Editing a minibinder against YjbR

The target is the YjbR protein from Actinomycetota.

Target sequence: MVTEQDVRRSALALPATTEKPSYGTPGFRVRDKLFARLRDADTLVVFVADLSEKDALIASAPDRYFTTPHYDGYASVLVRLSEVGVEDLADILLESWRVRAPARLVAEFDAS

Starting binder sequence: MVSAEEFRRLIMEVIFYYRRRRRRDPRKAREFSALLPLLAREGPERGAVEEAARGFRRVVREPDQ

In silico complex, binder last:
């Protein structure tokens, strides 16, 4: 089962990533831009490129990806950590990091 | 209806190709992204999945910029 420590470990393994609280809960930032936030013990907030991607992710796995009225219209999606394995967690965090990171940094990462 | 697994596989593949082109080939990325609303709205409906799969294969075969 994925824990807060698993999230912290996986996020901080990404380049130029630091942890700084956002709204009183753990937040993860690439070059100081938020790319993930633990809203609570079972909910991770991550970013997507646009609303079409958000809707498609929710449609693909509605038990795993969801939204609420507060997040409607924003290019972010909520993830139920109880519905995610550790390997999937790493992929989810990496893709959000790619959305928020500077283009040069993403290009360097993809080339490696 | 197609199976849930077949639907999930297609939609995640379209997302994967979109993500890989978003920065480097915005024109091609927009073509992949245009398939997502159809899939999200219609779900595992066979006609929509077949239409999206044809569109996906077409865009994959186009040259990258």
């Amino acid at each position: 089962m994925v824990t807060e420590q698993d999230v912290r470990r996986s996020a901080l393994a990404l380049p130029a990533t630091t942890e700084k609280p956002s709204y009183g809960t753990p937040g993860f930032r690439v070059r100081d831009k938020l790319f993930a936030r633990l809203r609570d013990a079972d909910t991770l907030v991550v970013f997507v490129a646009d609303l079409s991607e958000k809707d498609a992710l929710i449609a693909s796995a509605p038990d795993r990806y969801f939204t609420t009225p507060h997040y409607d219209g924003y290019a972010s999606v909520l993830v139920r950590l109880s519905e995610v394995g550790v390997e999937d967690l790493a992929d989810i965090l990496l893709e959000s990091w790619r959305v928020r990171a500077p283009a040069r940094l993403v290009a360097e990462f993809d080339a490696s | 209806m197609v199976s849930a697994e077949e639907f999930r596989r297609l939609i995640m593949e379209v997302i994967f190709y979109y993500r890989r082109r978003r920065r480097r080939d915005p024109r091609k990325a927009r073509e992949f992204s245009a398939l997502l609303p159809l899939l999200a709205r219609e779900g595992p409906e066979r006609g929509a999945v077949e239409e999206a799969a044809r569109g996906f294969r077409r865009v994959v075969r186009e040259p990258d910029q």

Every structure and outcome here reflects how a prediction model sees the interface, and none was measured in a lab.

The first variant is S3P, at a binder loop serine with no lasting target contact. Predicted binding is much stronger than for the starting design, and this variant becomes the incumbent. Pro3 also stays off the target, but binder Arg8 now packs against target Ser60 and binder Arg23 against target Val106, while binder Tyr18 stops packing on target Asp50. Proline may act indirectly, by stiffening the lead-in to helix 1.

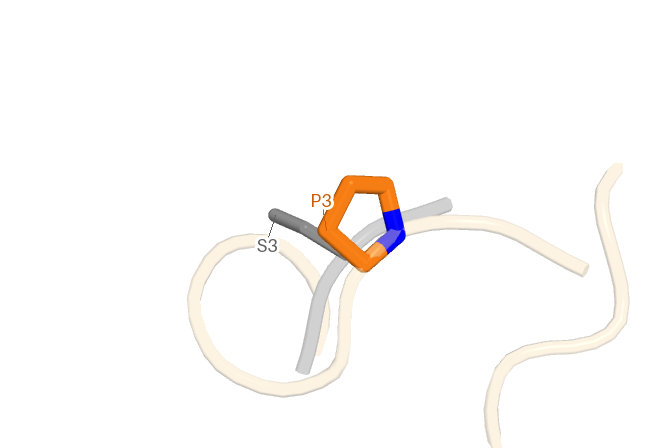
S3P, with the old side chain gray and the new one orange; target residues, blue in other close-ups, are too distant to draw. These views use one predicted model apiece and draw its polar contacts as dashes; the discussion ignores those that don't recur across predictions.

I11T+A40L changes binder Ile11, which rests on target Ala56 and Ser60, and binder Ala40, which rests on target Asp55. The pair is predicted to destabilize the complex severely and is dropped. No reliable pose emerges. Threonine may give up nonpolar contact, or leucine may crowd the target helix, but their effects cannot be separated.

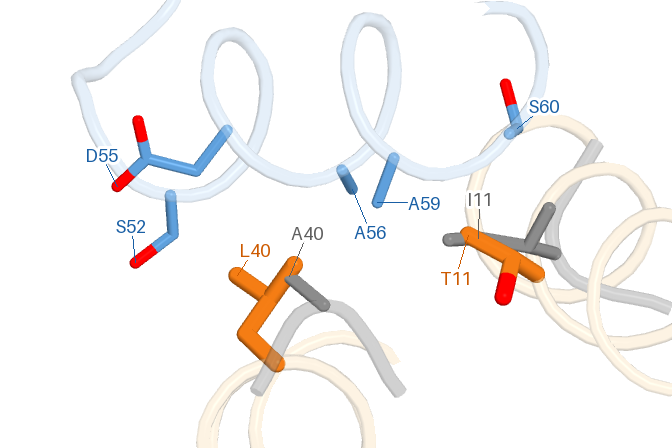
I11T+A40L with target Ser52, Asp55, Ala56, Ala59 and Ser60.

Next is Y18L+P37V. Binder Tyr18 lies against target Ala49 and Glu53 and hydrogen bonds to Asp50, while binder Pro37 grazes target Ser52. Predicted binding is essentially unchanged, so the incumbent stays. Leu18 loses the tyrosine's contacts, and Val37 still only grazes Ser52. A new salt bridge from binder Arg22 to target Asp50 may compensate.

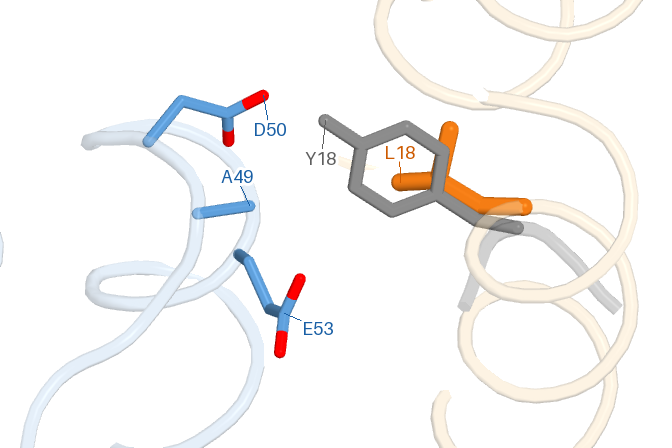
Y18L with target Ala49, Asp50 and Glu53.

I15M replaces a binder isoleucine in helix 1 that sits on target Ala56 and Leu57. This variant is predicted to bind far worse and is discarded. Its placement is too uncertain to read contacts from, but this nonpolar patch probably suits a compact, branched side chain better than a long, flexible one.

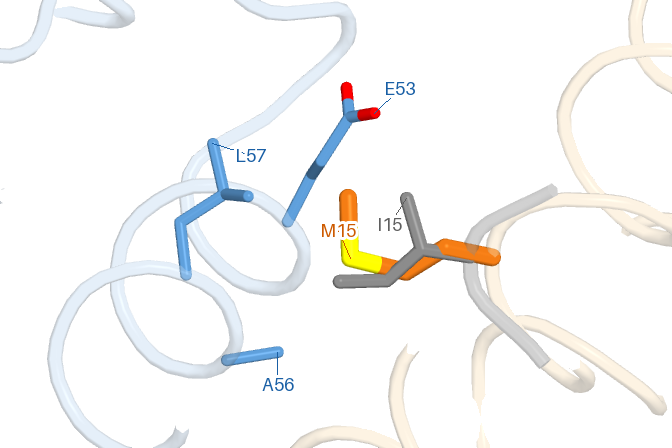
I15M with target Glu53, Ala56 and Leu57.

Y18W+L36Y enlarges binder Tyr18, which meets target Ala49, Asp50 and Glu53, and binder Leu36, which lies on target Ser52 and Ala56. Predicted binding is much weaker, and neither edit is kept. The model cannot place the binder with confidence. Either larger ring might be too bulky for its site.

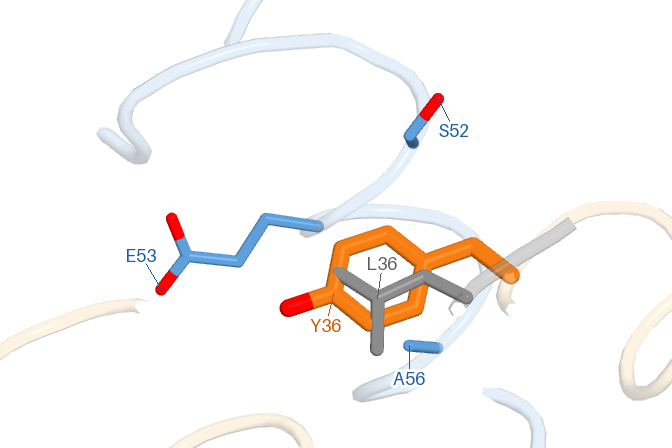
L36Y with target Ser52, Glu53 and Ala56.

F7K puts lysine in place of binder Phe7, which covers target Ala59 from early in helix 1. The edit is predicted to weaken binding sharply and is rejected. Lys7 finds no steady partner, although binder Ile11 now reaches Ala59. A flexible, charged side chain is probably a poor match for alanine's methyl group.

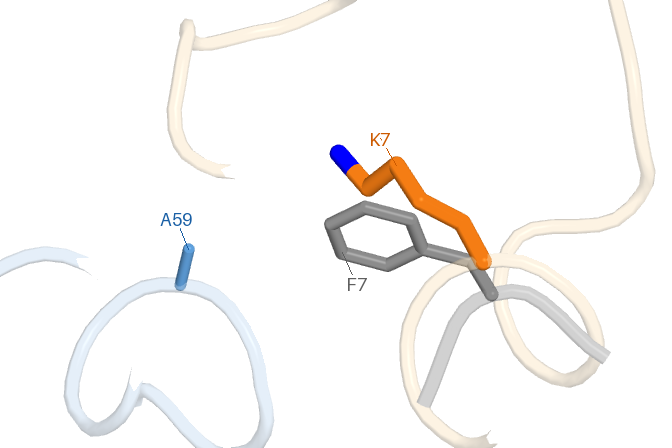
F7K with target Ala59.

Y18I+R23F again edits binder Tyr18, beside target Ala49, Asp50 and Glu53. It also replaces binder Arg23, which hydrogen bonds to the backbone of target Arg98 and leans on Ala103 and Val106. Predicted binding is greatly reduced, and the incumbent stands. There is no dependable pose. Neither new side chain can make the old hydrogen bonds, and the earlier tolerance of Leu18 casts suspicion on R23F without proving it responsible.

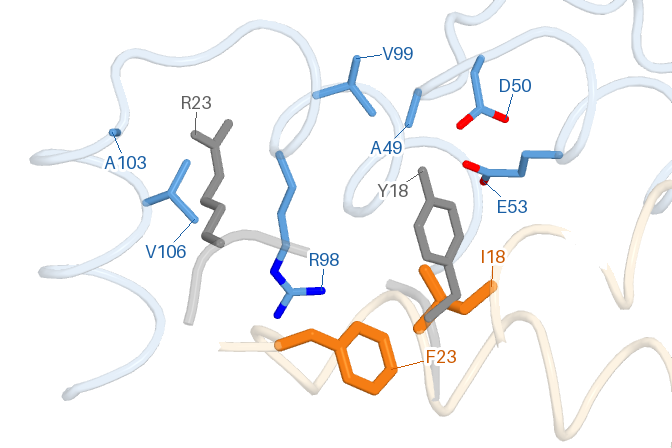
Y18I+R23F laid onto the earlier design's pose, with target Ala49, Asp50, Glu53, Arg98, Ala103 and Val106.

F7R returns to the binder phenylalanine over target Ala59. It is predicted to bind much worse, so Phe7 stays. Arg7 only brushes Ala59, binder Ile11 picks up that residue, and binder Met12 loses target Leu57. Together with the lysine result, this suggests that a long, positive side chain cannot stand in for the ring.

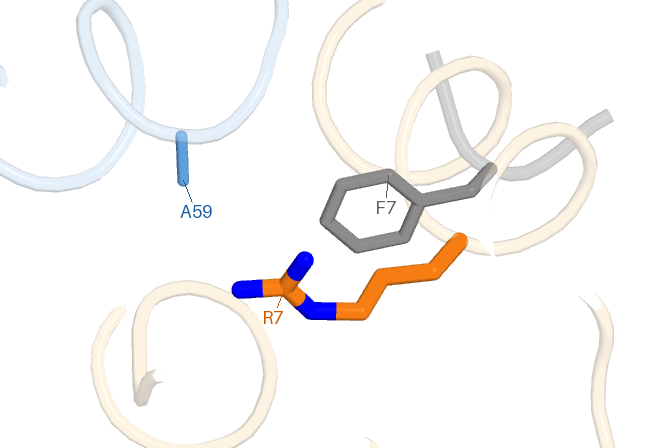
F7R with target Ala59.

A40V adds a little bulk to binder Ala40, in helix 2 against target Asp55. The edit is predicted to stabilize the complex and joins S3P in the incumbent. Val40 touches both Asp55 and Ala56. Binder Arg8 gains target Pro62, and binder Ile11 takes over target Ala59 from binder Phe7. Valine likely fills a small gap. Whether leucine would overfill it remains open, since A40L came with I11T.

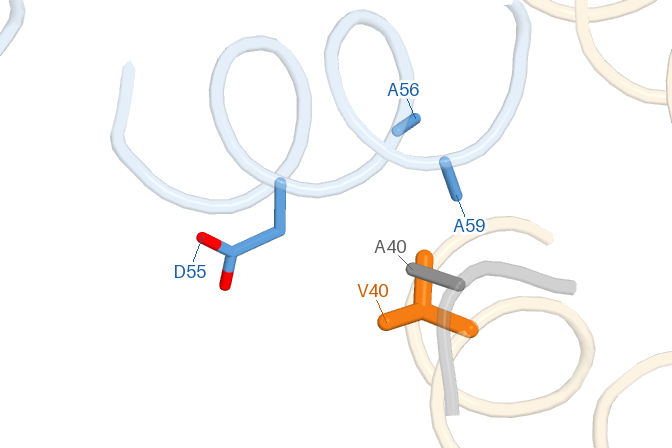
A40V with target Asp55, Ala56 and Ala59.

R19E reverses the charge of binder Arg19, which forms a salt bridge with target Glu53 and lies against Glu95. Predicted binding is far weaker, and the arginine is retained. No trustworthy pose results. The likely cause is electrostatic, as the edit removes the salt bridge and puts a negative charge near both target glutamates.

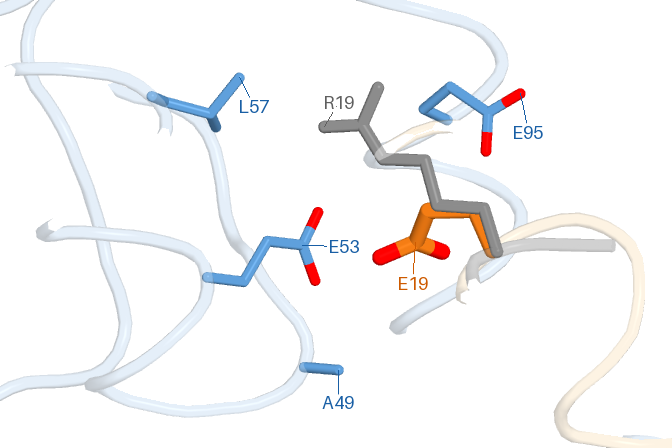
R19E laid onto the earlier design's pose, with target Ala49, Glu53, Leu57 and Glu95.

Y18F+R23P removes the hydroxyl of binder Tyr18, which hydrogen bonds to target Asp50, and replaces binder Arg23, which contacts target Val106 and the Arg98 backbone. Together the edits are predicted to destabilize the complex greatly, and both are dropped. Phe18 only skims target Ala49, Asp50 and Glu53, and Pro23 holds no contact. Packing shifts along helix 1, with binder Phe16 gaining target Glu95 and binder Met12 losing target Ser60. Proline may distort the helix, though the lost hydrogen bonds could also matter.

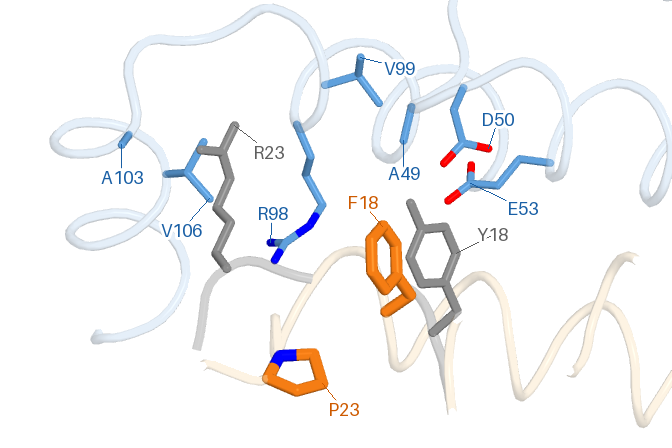
Y18F+R23P with target Ala49, Asp50, Glu53, Arg98 and Val106.

In F7W+P37V, the binder residues replaced are Phe7, which has no steady contact in the incumbent, and Pro37, which grazes target Ser52. Predicted binding is improved, and both edits are carried forward. Trp7 takes target Ala59 back from binder Ile11, and binder Arg8 loses target Pro62. Val37 still hardly reaches Ser52, but binder Ser33 now hydrogen bonds to it. The larger ring may span the distance to Ala59 more easily, and removing proline may let helix 2 settle. Neither edit is tried alone, so the credit belongs to the pair.

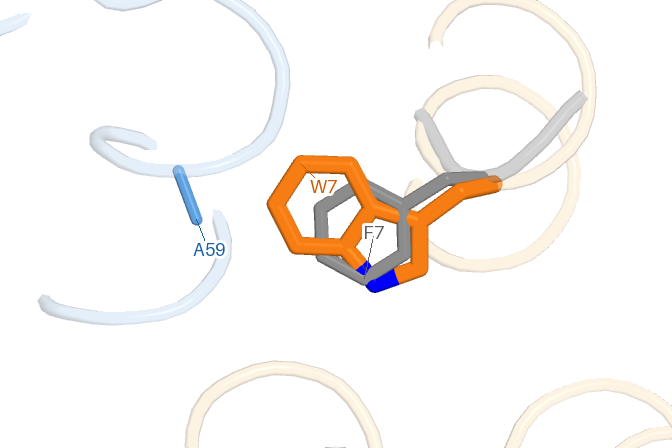
F7W with target Ala59.

R21G+G47E alters binder Arg21 in helix 1 and Gly47 in helix 3, neither in regular contact with the target. Predicted binding stays about the same, and the edits are not adopted. The new residues also stay off the target. Binder Arg8 gains target Pro62 and a hydrogen bond to the Ala59 backbone, and binder Arg23 packs against target Arg98, but these extra contacts bring no evident benefit.

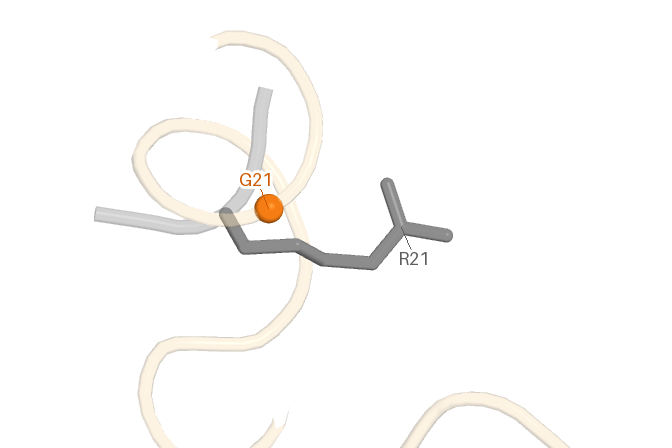
R21G, with no target residue near enough to draw.

M12H+Y18M changes binder Met12, which rests on target Ser60, and binder Tyr18, with its contacts to target Ala49, Asp50 and Glu53. The variant is predicted to bind worse and is set aside. His12 keeps the Ser60 contact and adds a hydrogen bond to it, while Met18 retains only Glu53. Binder Ile15 loses target Ala56. The lost contacts may outweigh the gains, which include a hydrogen bond from binder Ser33 to target Asp50, but either edit could be responsible.

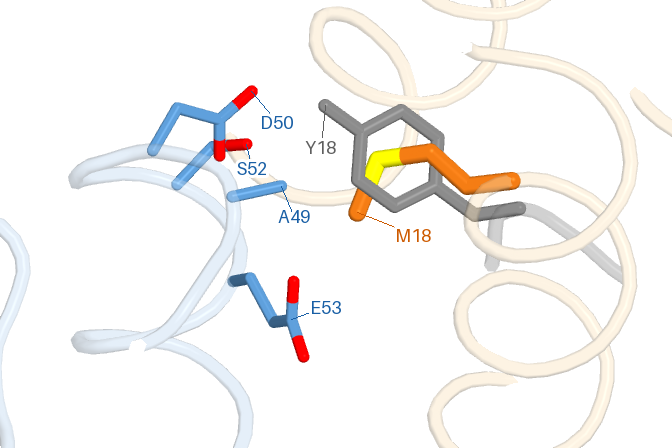
Y18M with target Ala49, Asp50, Ser52 and Glu53.

F32Y adds a hydroxyl to binder Phe32, a helix 2 residue without a steady target partner. Predicted binding is effectively unchanged, leaving the incumbent in place. Tyr32 finds no partner either, which probably explains the indifference.

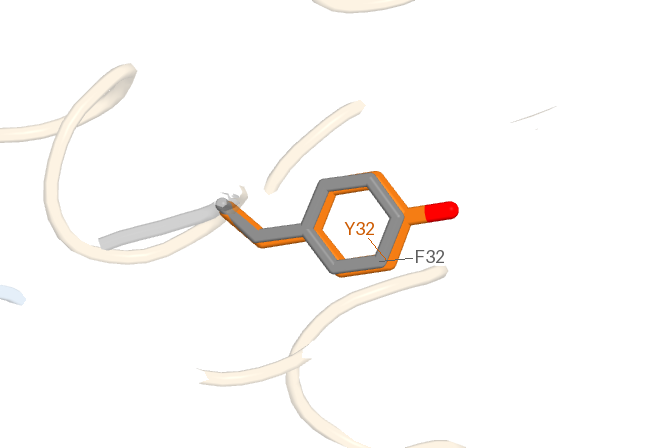
F32Y, with no target residue close enough to show.

G55A edits binder Gly55, which sits in helix 3 and does not engage the target. The variant is predicted to bind about as well as the incumbent and is not kept. The alanine also makes no lasting contact. Alanine generally favors a helix more than glycine does, but no advantage shows here.

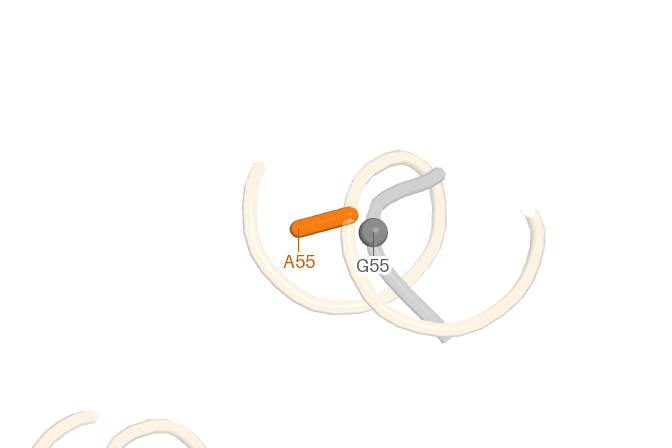
G55A, with no target residue within drawing range.

R8K exchanges binder Arg8, which lies against target Ser60, for another positive residue. Predicted binding is much the same, so Arg8 stays. Lys8 keeps the Ser60 contact, suggesting that it does not depend on arginine's particular head group.

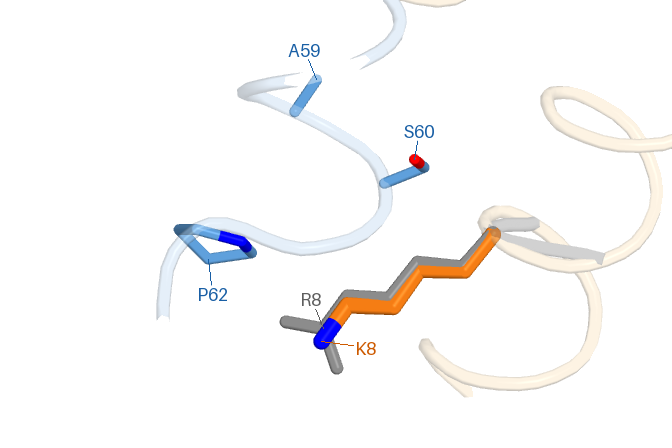
R8K with target Ala59, Ser60 and Pro62.

The best design overall is S3P+F7W+P37V+A40V. It is predicted to bind far better than the starting design, and its interface is modelled with confidence.

Final binder sequence: MVPAEEWRRLIMEVIFYYRRRRRRDPRKAREFSALLVLLVREGPERGAVEEAARGFRRVVREPDQ

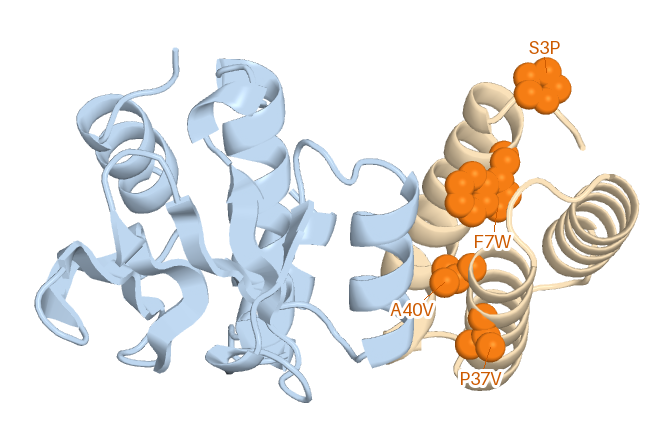
The final complex, with the target pale blue, the binder pale orange and the side chains that differ from the start as orange spheres.

The predictions favor a binder that lays nonpolar side chains along the target helix bearing Asp55, Ala56, Leu57, Ala59 and Ser60. On the binder, that means an aromatic ring at position 7, branched isoleucines at 11 and 15, Met12 and Leu36 alongside, and a modest valine at 40. Single edits support the choices at 7, 15 and 40 most directly. Away from the interface, proline is favored at binder position 3.

Around that core, the predictions favor polar partners. The clearest is positive binder Arg19, near target Glu53 and Glu95. Binder Arg23 ends up against target Val106 and in a salt bridge with Asp110, despite the nearby positive charge of target Arg98. Binder Ser33 and Tyr18 hydrogen bond to target Ser52 and Asp50 respectively, although leucine at 18 is tolerated alongside P37V. The binder edits to avoid are positive residues at 7, methionine at 15 and a negative charge at 19. Paired edits also give reason for caution with polar residues at 11 or 12, bulkier ones at 18, 36 or 40, and the loss of Arg23.